# Minibinder design review: prolyl endopeptidase

The target is a eukaryotic prolyl endopeptidase.

Target sequence: MLALPTLRGGGEYGKAWHQAGTFGNKQNVFDDFQGAAEYLIKEGYTNSSKIAIHGGSNGGLLVAACANQRPDLFRAAVGAVGVMDMLRFHKFTVGHGWCTDYGNPDEKDAFEYISKYSPLHNVPSFEAKSVGIENDHGGFPALLLTTGDHDDRVVPLHSLKLIAEVQHKLGSHPSQKNPLLIRIETKAGHGAGKPTSKVLAEAADVYAYIGWALGATFV

Starting binder: MTRKEFIQKVEELIEELIEEFGLSPDDGFLIAIKYDDNGNQKIIVAGMSENSPSLEEFIEFIKKQLAS

This is the structural model for those sequences.
């Protein structure tokens, strides 16, 4: 078993460490996540066709931003109930409360740094020759977004907008070989209050998708 | 391994990370496959949160775990 001690902004190193990964420094979190993948590849432990990334909520933002910035590093990306429209997150349900973590997108300084990583607004393009989109394992990573249709904490619009944008920009291009998918759980919210059977079924679907994408050997 | 065994092993590794390092199920996780010198499949799971140690400490941890 291996565990990553990799993020600036981690609470175990005190408040200054946490602040290094918030507001205008959120990119440091993405850089460290990408750096972990790069280290594993560089040292020969694995390769980019055998790496998947997965996260929910704020971790879904992490996954989507990293897949956008470095599609060459990852074979698969699974974003569960992720915050994907970072220019408007504060306008949905309880999202206004997250401005203390991300900054307020209506303010010029915050808008400038958020716009550089907002998943919805930074989907790569083959036509623009975006960094890493031309690669040898199928273009943008095999994508699975998950959401619940009654999620009133991270509204489904985050995932619905992102999958539409990704499919529009990438889905018909001959170099895009990996699937671009969304899983929508009906009559389900953010996570708390889901029936156990739905939680287990989602987890099975997510890890089966990852196993397929990474070419895990099953006997 | 079977598909069920793969899923169970990944879940097991993620839960160990959550308990040992104070991660959340909603944090970011990296899941990778490595083949050893005999061609056997190994699963690597790594997690990231605000409570995780630095990238440098992660690198030292990996060196220790995979060097043995």
């Amino acid at each position: 078993m291996l565990a990553l001690p990799t993020l600036r902004g981690g609470g175990e190193y005190g408040k200054a460490w946490h602040q290094a990964g918030t507001f205008g420094n959120k990119q440091n979190v993405f850089d460290d996540f990408q750096g972990a993948a790069e280290y594993l590849i560089k040292e020969g432990y694995t390769n980019s066709s055998k790496i998947a990334i997965h996260g929910g909520s704020n971790g879904g933002l992490l996954v989507a931003a990293c897949a956008n910035q470095r599609p060459d590093l990852f074979r698969a990306a699974v974003g569960a109930v992720g915050v994907m429209d970072m220019l408007r997150f504060h306008k949905f349900t309880v999202g206004h409360g997250w401005c203390t973590d991300y900054g307020n997108p209506d303010e010029k300084d915050a808008f400038e740094y958020i716009s550089k990583y907002s998943p919805l607004h930074n989907v790569p393009s083959f036509e623009a020759k975006s960094v890493g989109i031309e690669n040898d394992h199928g273009g943008f990573p095999a994508l699975l977004l998950t959401t619940g249709d009654h999620d009133d904490r991270v509204v489904p619009l985050h995932s619905l907008k992102l999958i539409a944008e990704v499919q529009h920009k990438l889905g018909s291009h001959p170099s895009q070989k990996n699937p671009l998918l969304i899983r929508i759980e009906t009559k389900a919210g953010h996570g708390a209050g889901k029936p156990t059977s739905k939680v287990l079924a989602e987890a099975a679907d997510v890890y089966a998708y990852i196993g397929w994408a990474l070419g895990a050997t099953f006997v | 391994m079977t598909r069920k065994e793969f899923i169970q092993k990944v879940e097991e590794l993620i839960e160990e990370l959550i308990e040992e390092f104070g991660l959340s199920p909603d944090d970011g996780f990296l899941i990778a496959i490595k083949y050893d010198d005999n061609g056997n499949q190994k699963i690597i799971v790594a997690g990231m949160s605000e409570n995780s140690p630095s990238l440098e400490e992660f690198i030292e941890f990996i060196k220790k775990q995979l060097a043995s």

Every structure and binding outcome here is a computed prediction, and none has been measured experimentally.

## 1. L13M and I59F

This variant ranks level with the starting design, so neither edit is kept. In the binder's first helix, M13 rests against target M1 and L2, where leucine only grazed M1. In the second helix, F59 stays against target Y39 and adds a backbone hydrogen bond to it. Binder L30 and L55 lose packing against the target helix carrying F33 and A36, which may offset those gains.

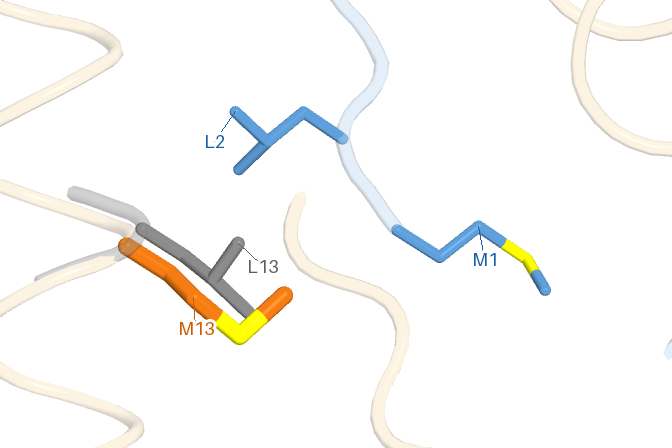
L13M beside target M1 and L2, with the old side chain in gray, the new one in orange and target residues in blue. Only one of the repeated predictions is pictured each time, with dashes for its possible hydrogen bonds; the description keeps to bonds found in a majority of the models.

## 2. F6E and E57F

The pair is predicted to be severely harmful, and the model can no longer place the binder reliably. Binder F6, in the first helix, had covered target G211, A216 and F218, while E57 hardly reached target Y13. A charge on that nonpolar patch is the likelier cause, although the edits are not tested separately.

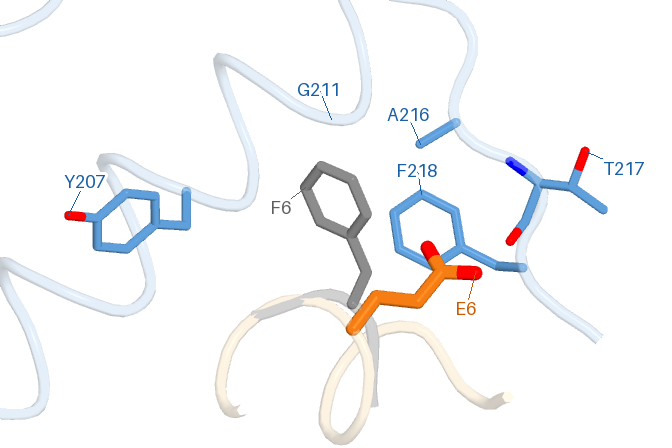
F6E with target Y207, G211, A216, T217 and F218.

## 3. P53K and I62V

These edits are predicted to be harmless but bring no benefit, and both are dropped. In a binder loop, the long K53 lies along target T6, E12 and Y13 and forms a backbone hydrogen bond with L7. The shorter V62, in the second helix, holds target Y39 and Y45 but loses L2. A new salt bridge between binder E50 and target K26 accompanies them without lifting the ranking.

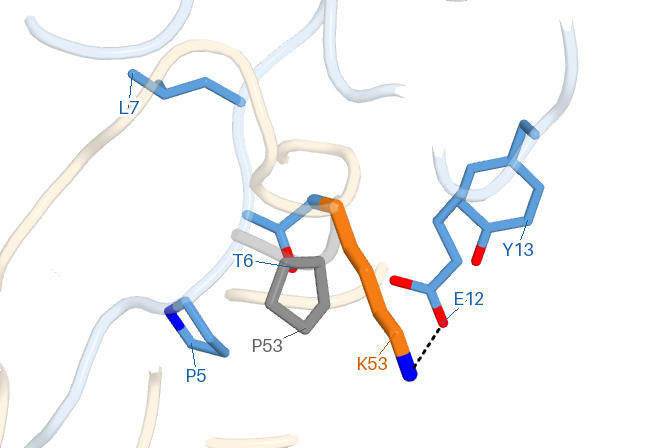
P53K with target P5, T6, L7, E12 and Y13.

## 4. F21H and I31K

The modelled interface deteriorates sharply, leaving no dependable binding arrangement. Binder I31 belongs to the first strand, where its backbone pairs with target A52 and its side chain meets I210. Lysine there would plausibly bury a charge. Binder F21 has no lasting target contact, but replacing it could also disturb the binder's own fold.

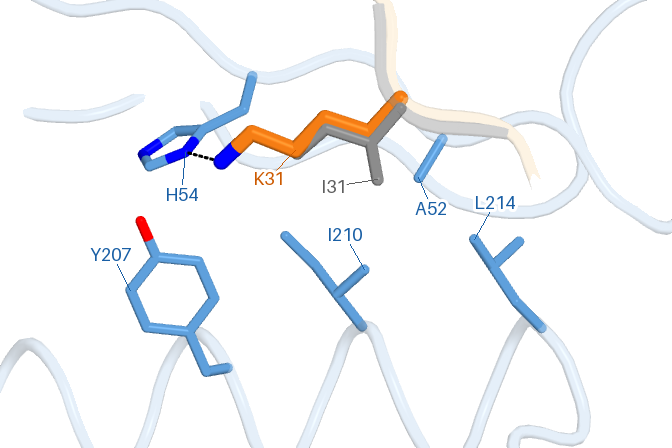
I31K with target A52, H54, Y207, I210 and L214.

## 5. E20M and A32W

The ranking is essentially unchanged, and the starting design stays. Binder position 20 remains off the interface. On the first strand, the bulky W32 keeps alanine's contacts with target T46 and I51 and also reaches L4 and L40. The binder moves, however: its L30 leaves target I51 and I53, and its I33 loses a hydrogen bond to T46. The ring seems to fit at its neighbours' expense.

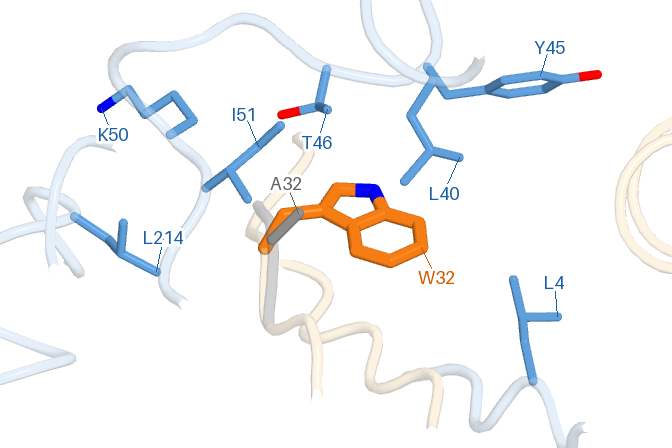
A32W with target L4, L40, Y45, T46, K50, I51 and L214.

## 6. I31L and P53K

This combination ranks lower than the starting design. Binder L31 retains the backbone pairing with target A52 but loses I210, while K53 lies against target T6 and Y13. Since P53K was tolerated in variant 3, suspicion falls on I31L. Isoleucine branches next to the backbone, which favors strands and may direct it toward target I210 better than leucine.

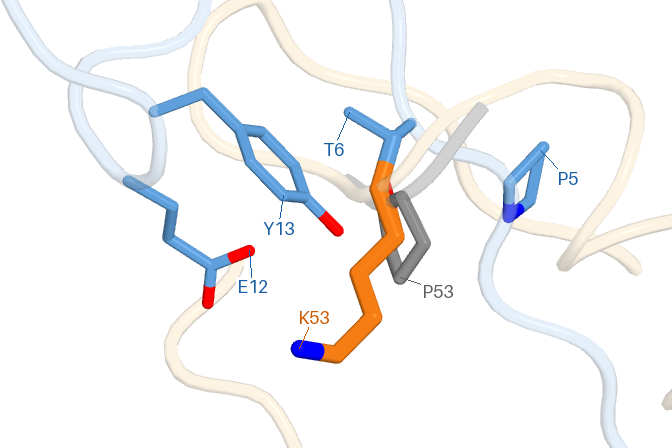
P53K with target P5, T6, E12 and Y13.

## 7. E16D and D27Q

By the score, this variant is inferior. Binder position 16 makes no lasting target contact, and loop residue 27 only brushes target H54, G55, G56 and G59 in either form. Binder D26 loses its packing with target G56, while binder Y35 gains a hydrogen bond to target G215. These small changes do not clearly explain the decline.

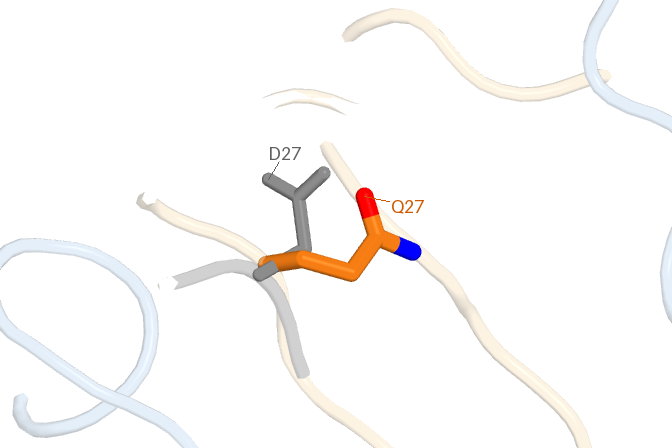
D27Q, with no target residue near enough to be drawn.

## 8. E11I and G28A

The modelled interface neither improves nor deteriorates, so the edits are set aside. Binder I11 leans on target Y207 just as glutamate did, suggesting that this helix contact needs no charge. On the first strand, the added methyl of A28 meets target F33 and L62, which glycine scarcely reached. The extra nonpolar contact yields no net advantage in this pairing.

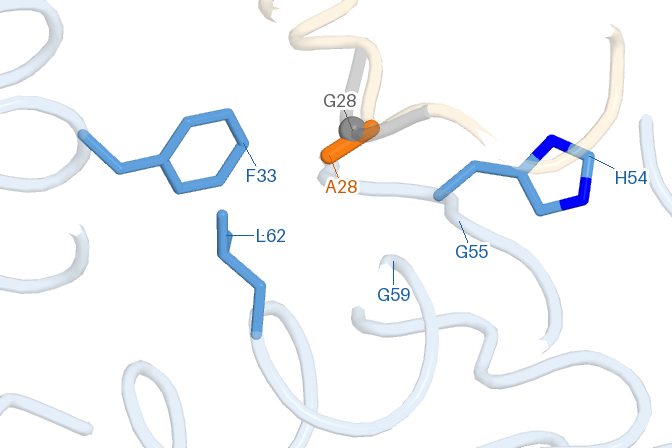
G28A with target F33, H54, G55, G59 and L62.

## 9. I44T and L55M

These edits are predicted to be harmful. Binder L55, in the second helix, had sat against target G35 and A36, whereas M55 only skims T6. On the second strand, T44 picks up target M1 in place of a faint contact with Y45. Losing leucine's fit over the small residues of the target helix is a plausible cost, though threonine may contribute.

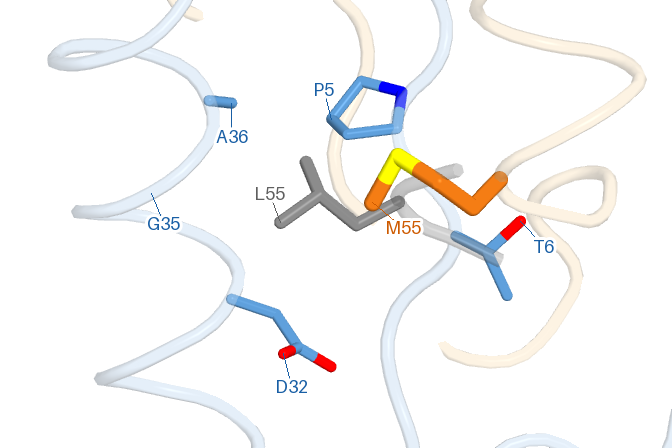
L55M with target P5, T6, D32, G35 and A36.

## 10. L17I and L30I

The variant ranks far higher and becomes the best design so far, carrying both edits forward. Binder I17, in the first helix, gives up target A3. On the first strand, I30 keeps target F33 and A37 and trades I51 and I53 for A36.

The binder settles into a new position. Its E50 forms a salt bridge with target K26 and lies against V29, and its F58 reaches Y39, while its L55 leaves G35 and A36. A strand-favoring isoleucine may seat the binder better against this helix, but neither edit can be credited alone. The salt bridge is unlikely to be the whole explanation, since it also appeared in variants 3, 5 and 6.

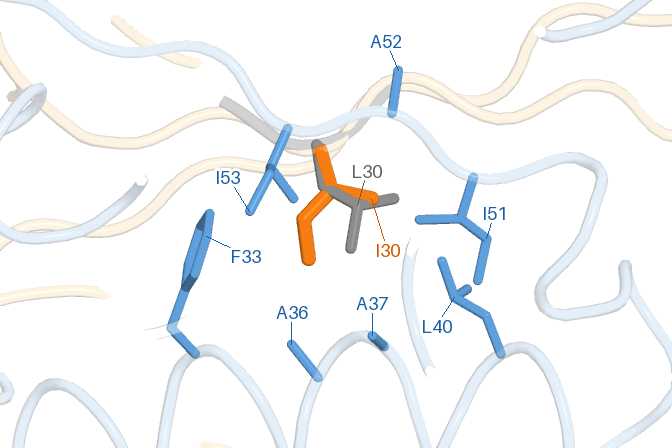
L30I with target F33, A36, A37, L40, I51, A52 and I53.

## 11. E50R and L55S

Against the new best design, this pair is predicted to be very harmful. Binder loop residue E50 had engaged target K26, V29 and N58, but R50 keeps only a faint contact with N58. Reversing the charge near a lysine probably turns attraction into repulsion. Binder S55 has no lasting contact, and the second helix also loses packing with target Y39, L40 and Y45.

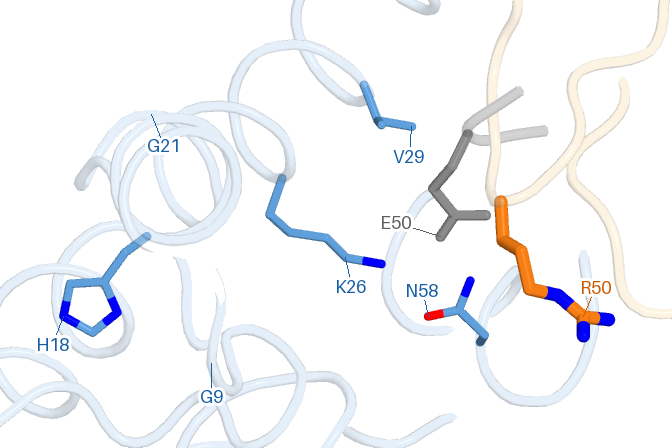
E50R with target G9, H18, G21, K26, V29 and N58.

## 12. S49V and K63Y

This variant falls far below the best design so far. Neither binder position had much target contact, and afterwards V49 merely grazes target L7 and Y63 grazes Y45. Yet the binder moves, and its E50 loses target K26 and V29. Valine may reshape the loop that presents E50, although an effect of the tyrosine cannot be excluded.

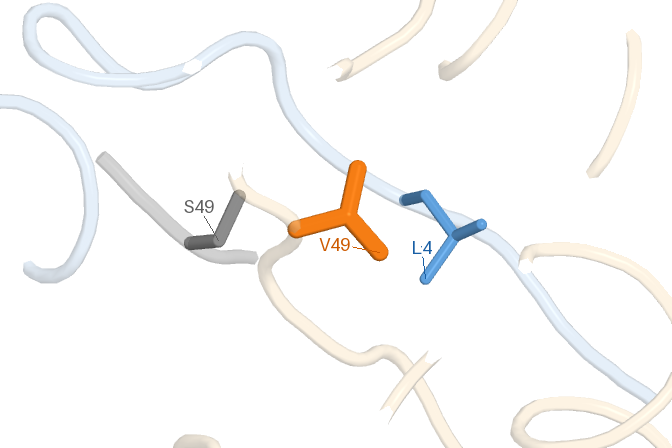
S49V with target L4.

## 13. E11D and I30V

With both side chains shortened, the modelled interface deteriorates greatly. Binder D11 still contacts target Y207, but V30 holds only F33, losing A36 and A37. Binder F58 also parts from target Y39. Valine preserves isoleucine's branching with one carbon fewer, so position 30 appears to need reach as well. Aspartate's poor helix propensity could add to the loss.

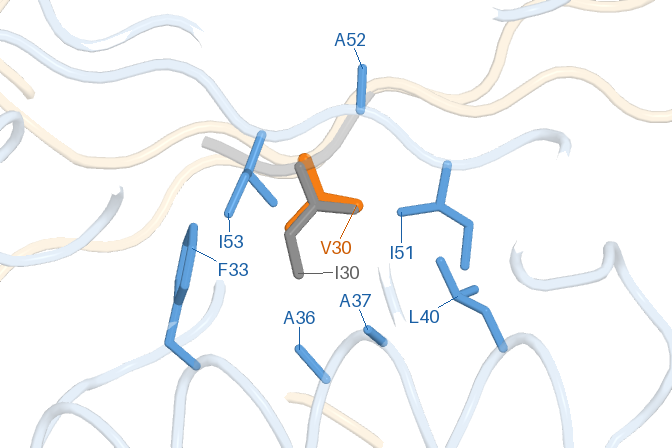
I30V with target F33, A36, A37, L40, I51, A52 and I53.

## 14. D27E and E56Y

The result is far inferior by the score. Binder E27 remains marginal to target H54, G55, G56 and G59, and position 56 stays off the interface. Binder D26 loses packing with target G56, as in variant 7, and binder F58 loses target Y39. Aspartate at 27 may help shape its loop, but the contacts do not account for so large a drop.

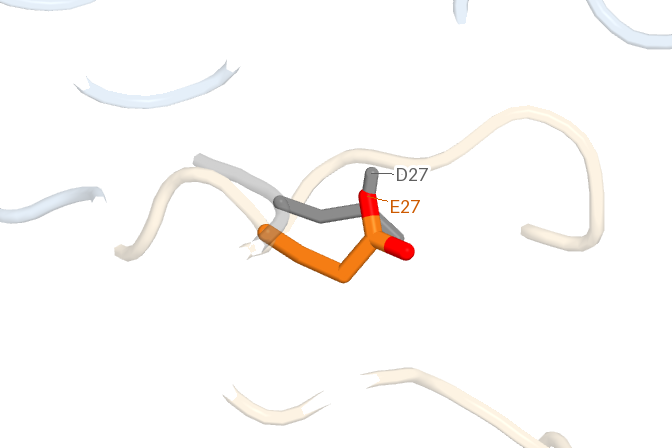
D27E, with no target residue close enough to appear.

## 15. Y35Q and E50F

This variant ranks lower than the best design so far. At the end of the binder's first strand, Q35 gives up tyrosine's contact with target K50. Binder F50 lies against target V29, N58 and L62, but cannot form glutamate's salt bridge with K26 or its hydrogen bond to N58. The binder repositions, and the new nonpolar contact apparently fails to replace those polar ones.

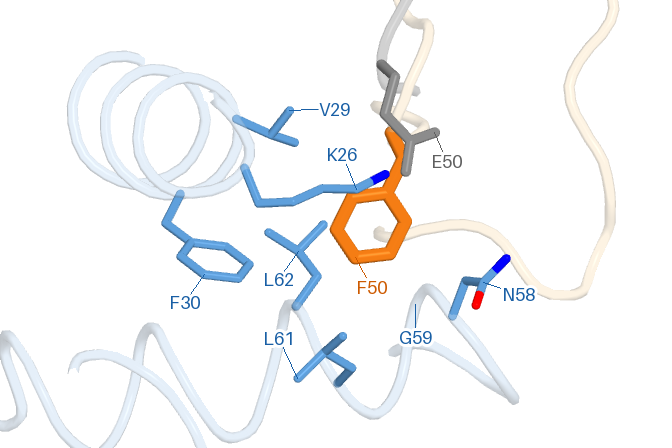
E50F with target K26, V29, F30, N58, G59, L61 and L62.

## 16. Y35Q and F58M

The pair is predicted to be helpful, and both edits enter the best design so far. Binder Q35 only brushes target K50. In the second helix, M58 keeps target A36 and exchanges Y39 and L40 for D32. Binder M48 gains target V29 and binder L55 gains D32, although contacts with target A37, T46 and Y45 are lost.

Flexible methionine may let the two helices settle together better than a rigid ring does. Binder Q41 also gains a hydrogen bond to the backbone of target G215, as in variant 15, so that bond may follow from Y35Q. Neither edit is tested alone.

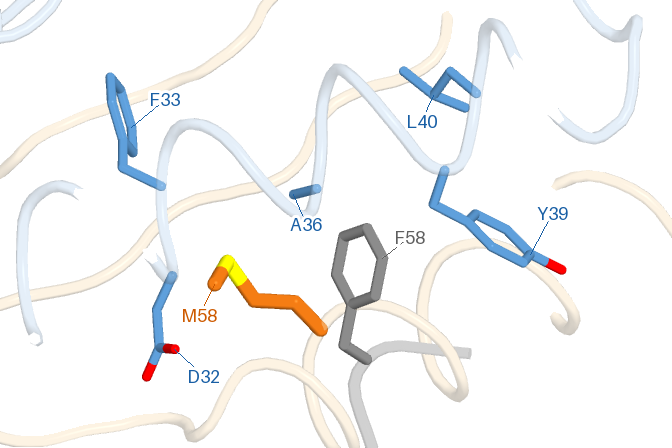
F58M with target D32, F33, A36, Y39 and L40.

## 17. L55R and E56D

The modelled interface deteriorates relative to variant 16. Binder L55 had covered target D32, G35 and A36, whereas R55 scarcely reaches G35 and forms no salt bridge with D32. Binder M48 and M58 lose their recent gains, and position 56 remains out of contact. This shallow surface seems to suit a compact nonpolar side chain, though D56 might also weaken the binder's helix.

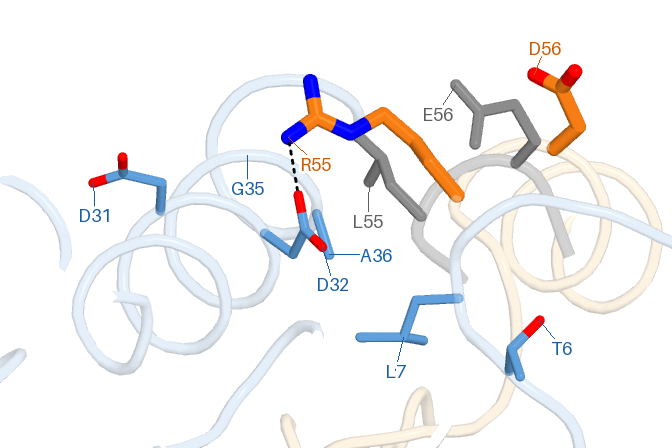
L55R and E56D with target T6, L7, D31, D32, G35 and A36.

## 18. F6Q and D26E

These edits are predicted to be harmful and are not kept. Binder E26 preserves the loop's backbone bond and packing with target G56. Binder Q6, however, only skims target A216, T217 and F218, and the binder's hydrogen bonds to target V219 and G215 disappear, along with its contact with I210. Together with variant 2, this suggests that the patch needs a large nonpolar residue at position 6.

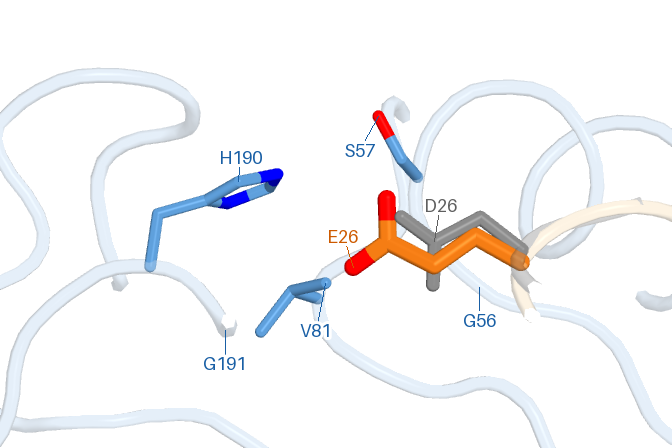
D26E with target G56, S57, V81, H190 and G191.

## The final design

The best design overall is variant 16, which carries L17I, L30I, Y35Q and F58M. It ranks far above the start, and its interface is predicted with confidence.

Final binder: MTRKEFIQKVEELIEEIIEEFGLSPDDGFIIAIKQDDNGNQKIIVAGMSENSPSLEEMIEFIKKQLAS

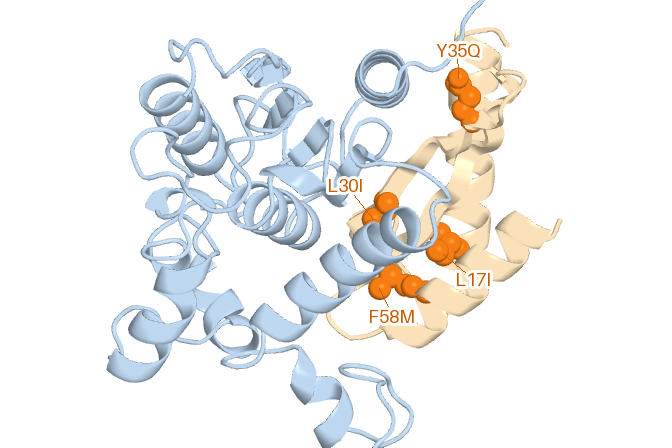
The final complex, with the target in pale blue, the binder in pale orange and the side chains that differ from the start as orange spheres.

## What the target wants from a binder

The predictions favor a binder strand that pairs with the target's own, through backbone bonds from binder F29, I31 and I33 to target H54, A52 and K50. Isoleucine is preferred at binder 30, facing target F33 and A36, and at 31, facing I210. Variants with leucine or valine at 30, or leucine or lysine at 31, rank lower.

On one side of this strand, the binder's first helix covers target Y207 with I7, V10, E11 and I14, and places F6 over G211, A216 and F218. Position 6 appears to need nonpolar bulk, so polar or charged replacements are best avoided. On the other side, the predictions favor leucine at binder 55 and methionine at 58 against target D32 and A36, with nonpolar I59, I62 and L66 along target Y39, L40 and Y45.

Among polar contacts, they favor glutamate at binder 50 for target K26 and N58, over either arginine or phenylalanine. Binder S49 and D27 are worth retaining despite their sparse contacts, since variants that change them rank lower. Extra contacts from binder 13, 28, 32 or 53 bring no predicted gain in the pairs tried. Because every edit comes with a partner, these preferences for single positions remain inferences.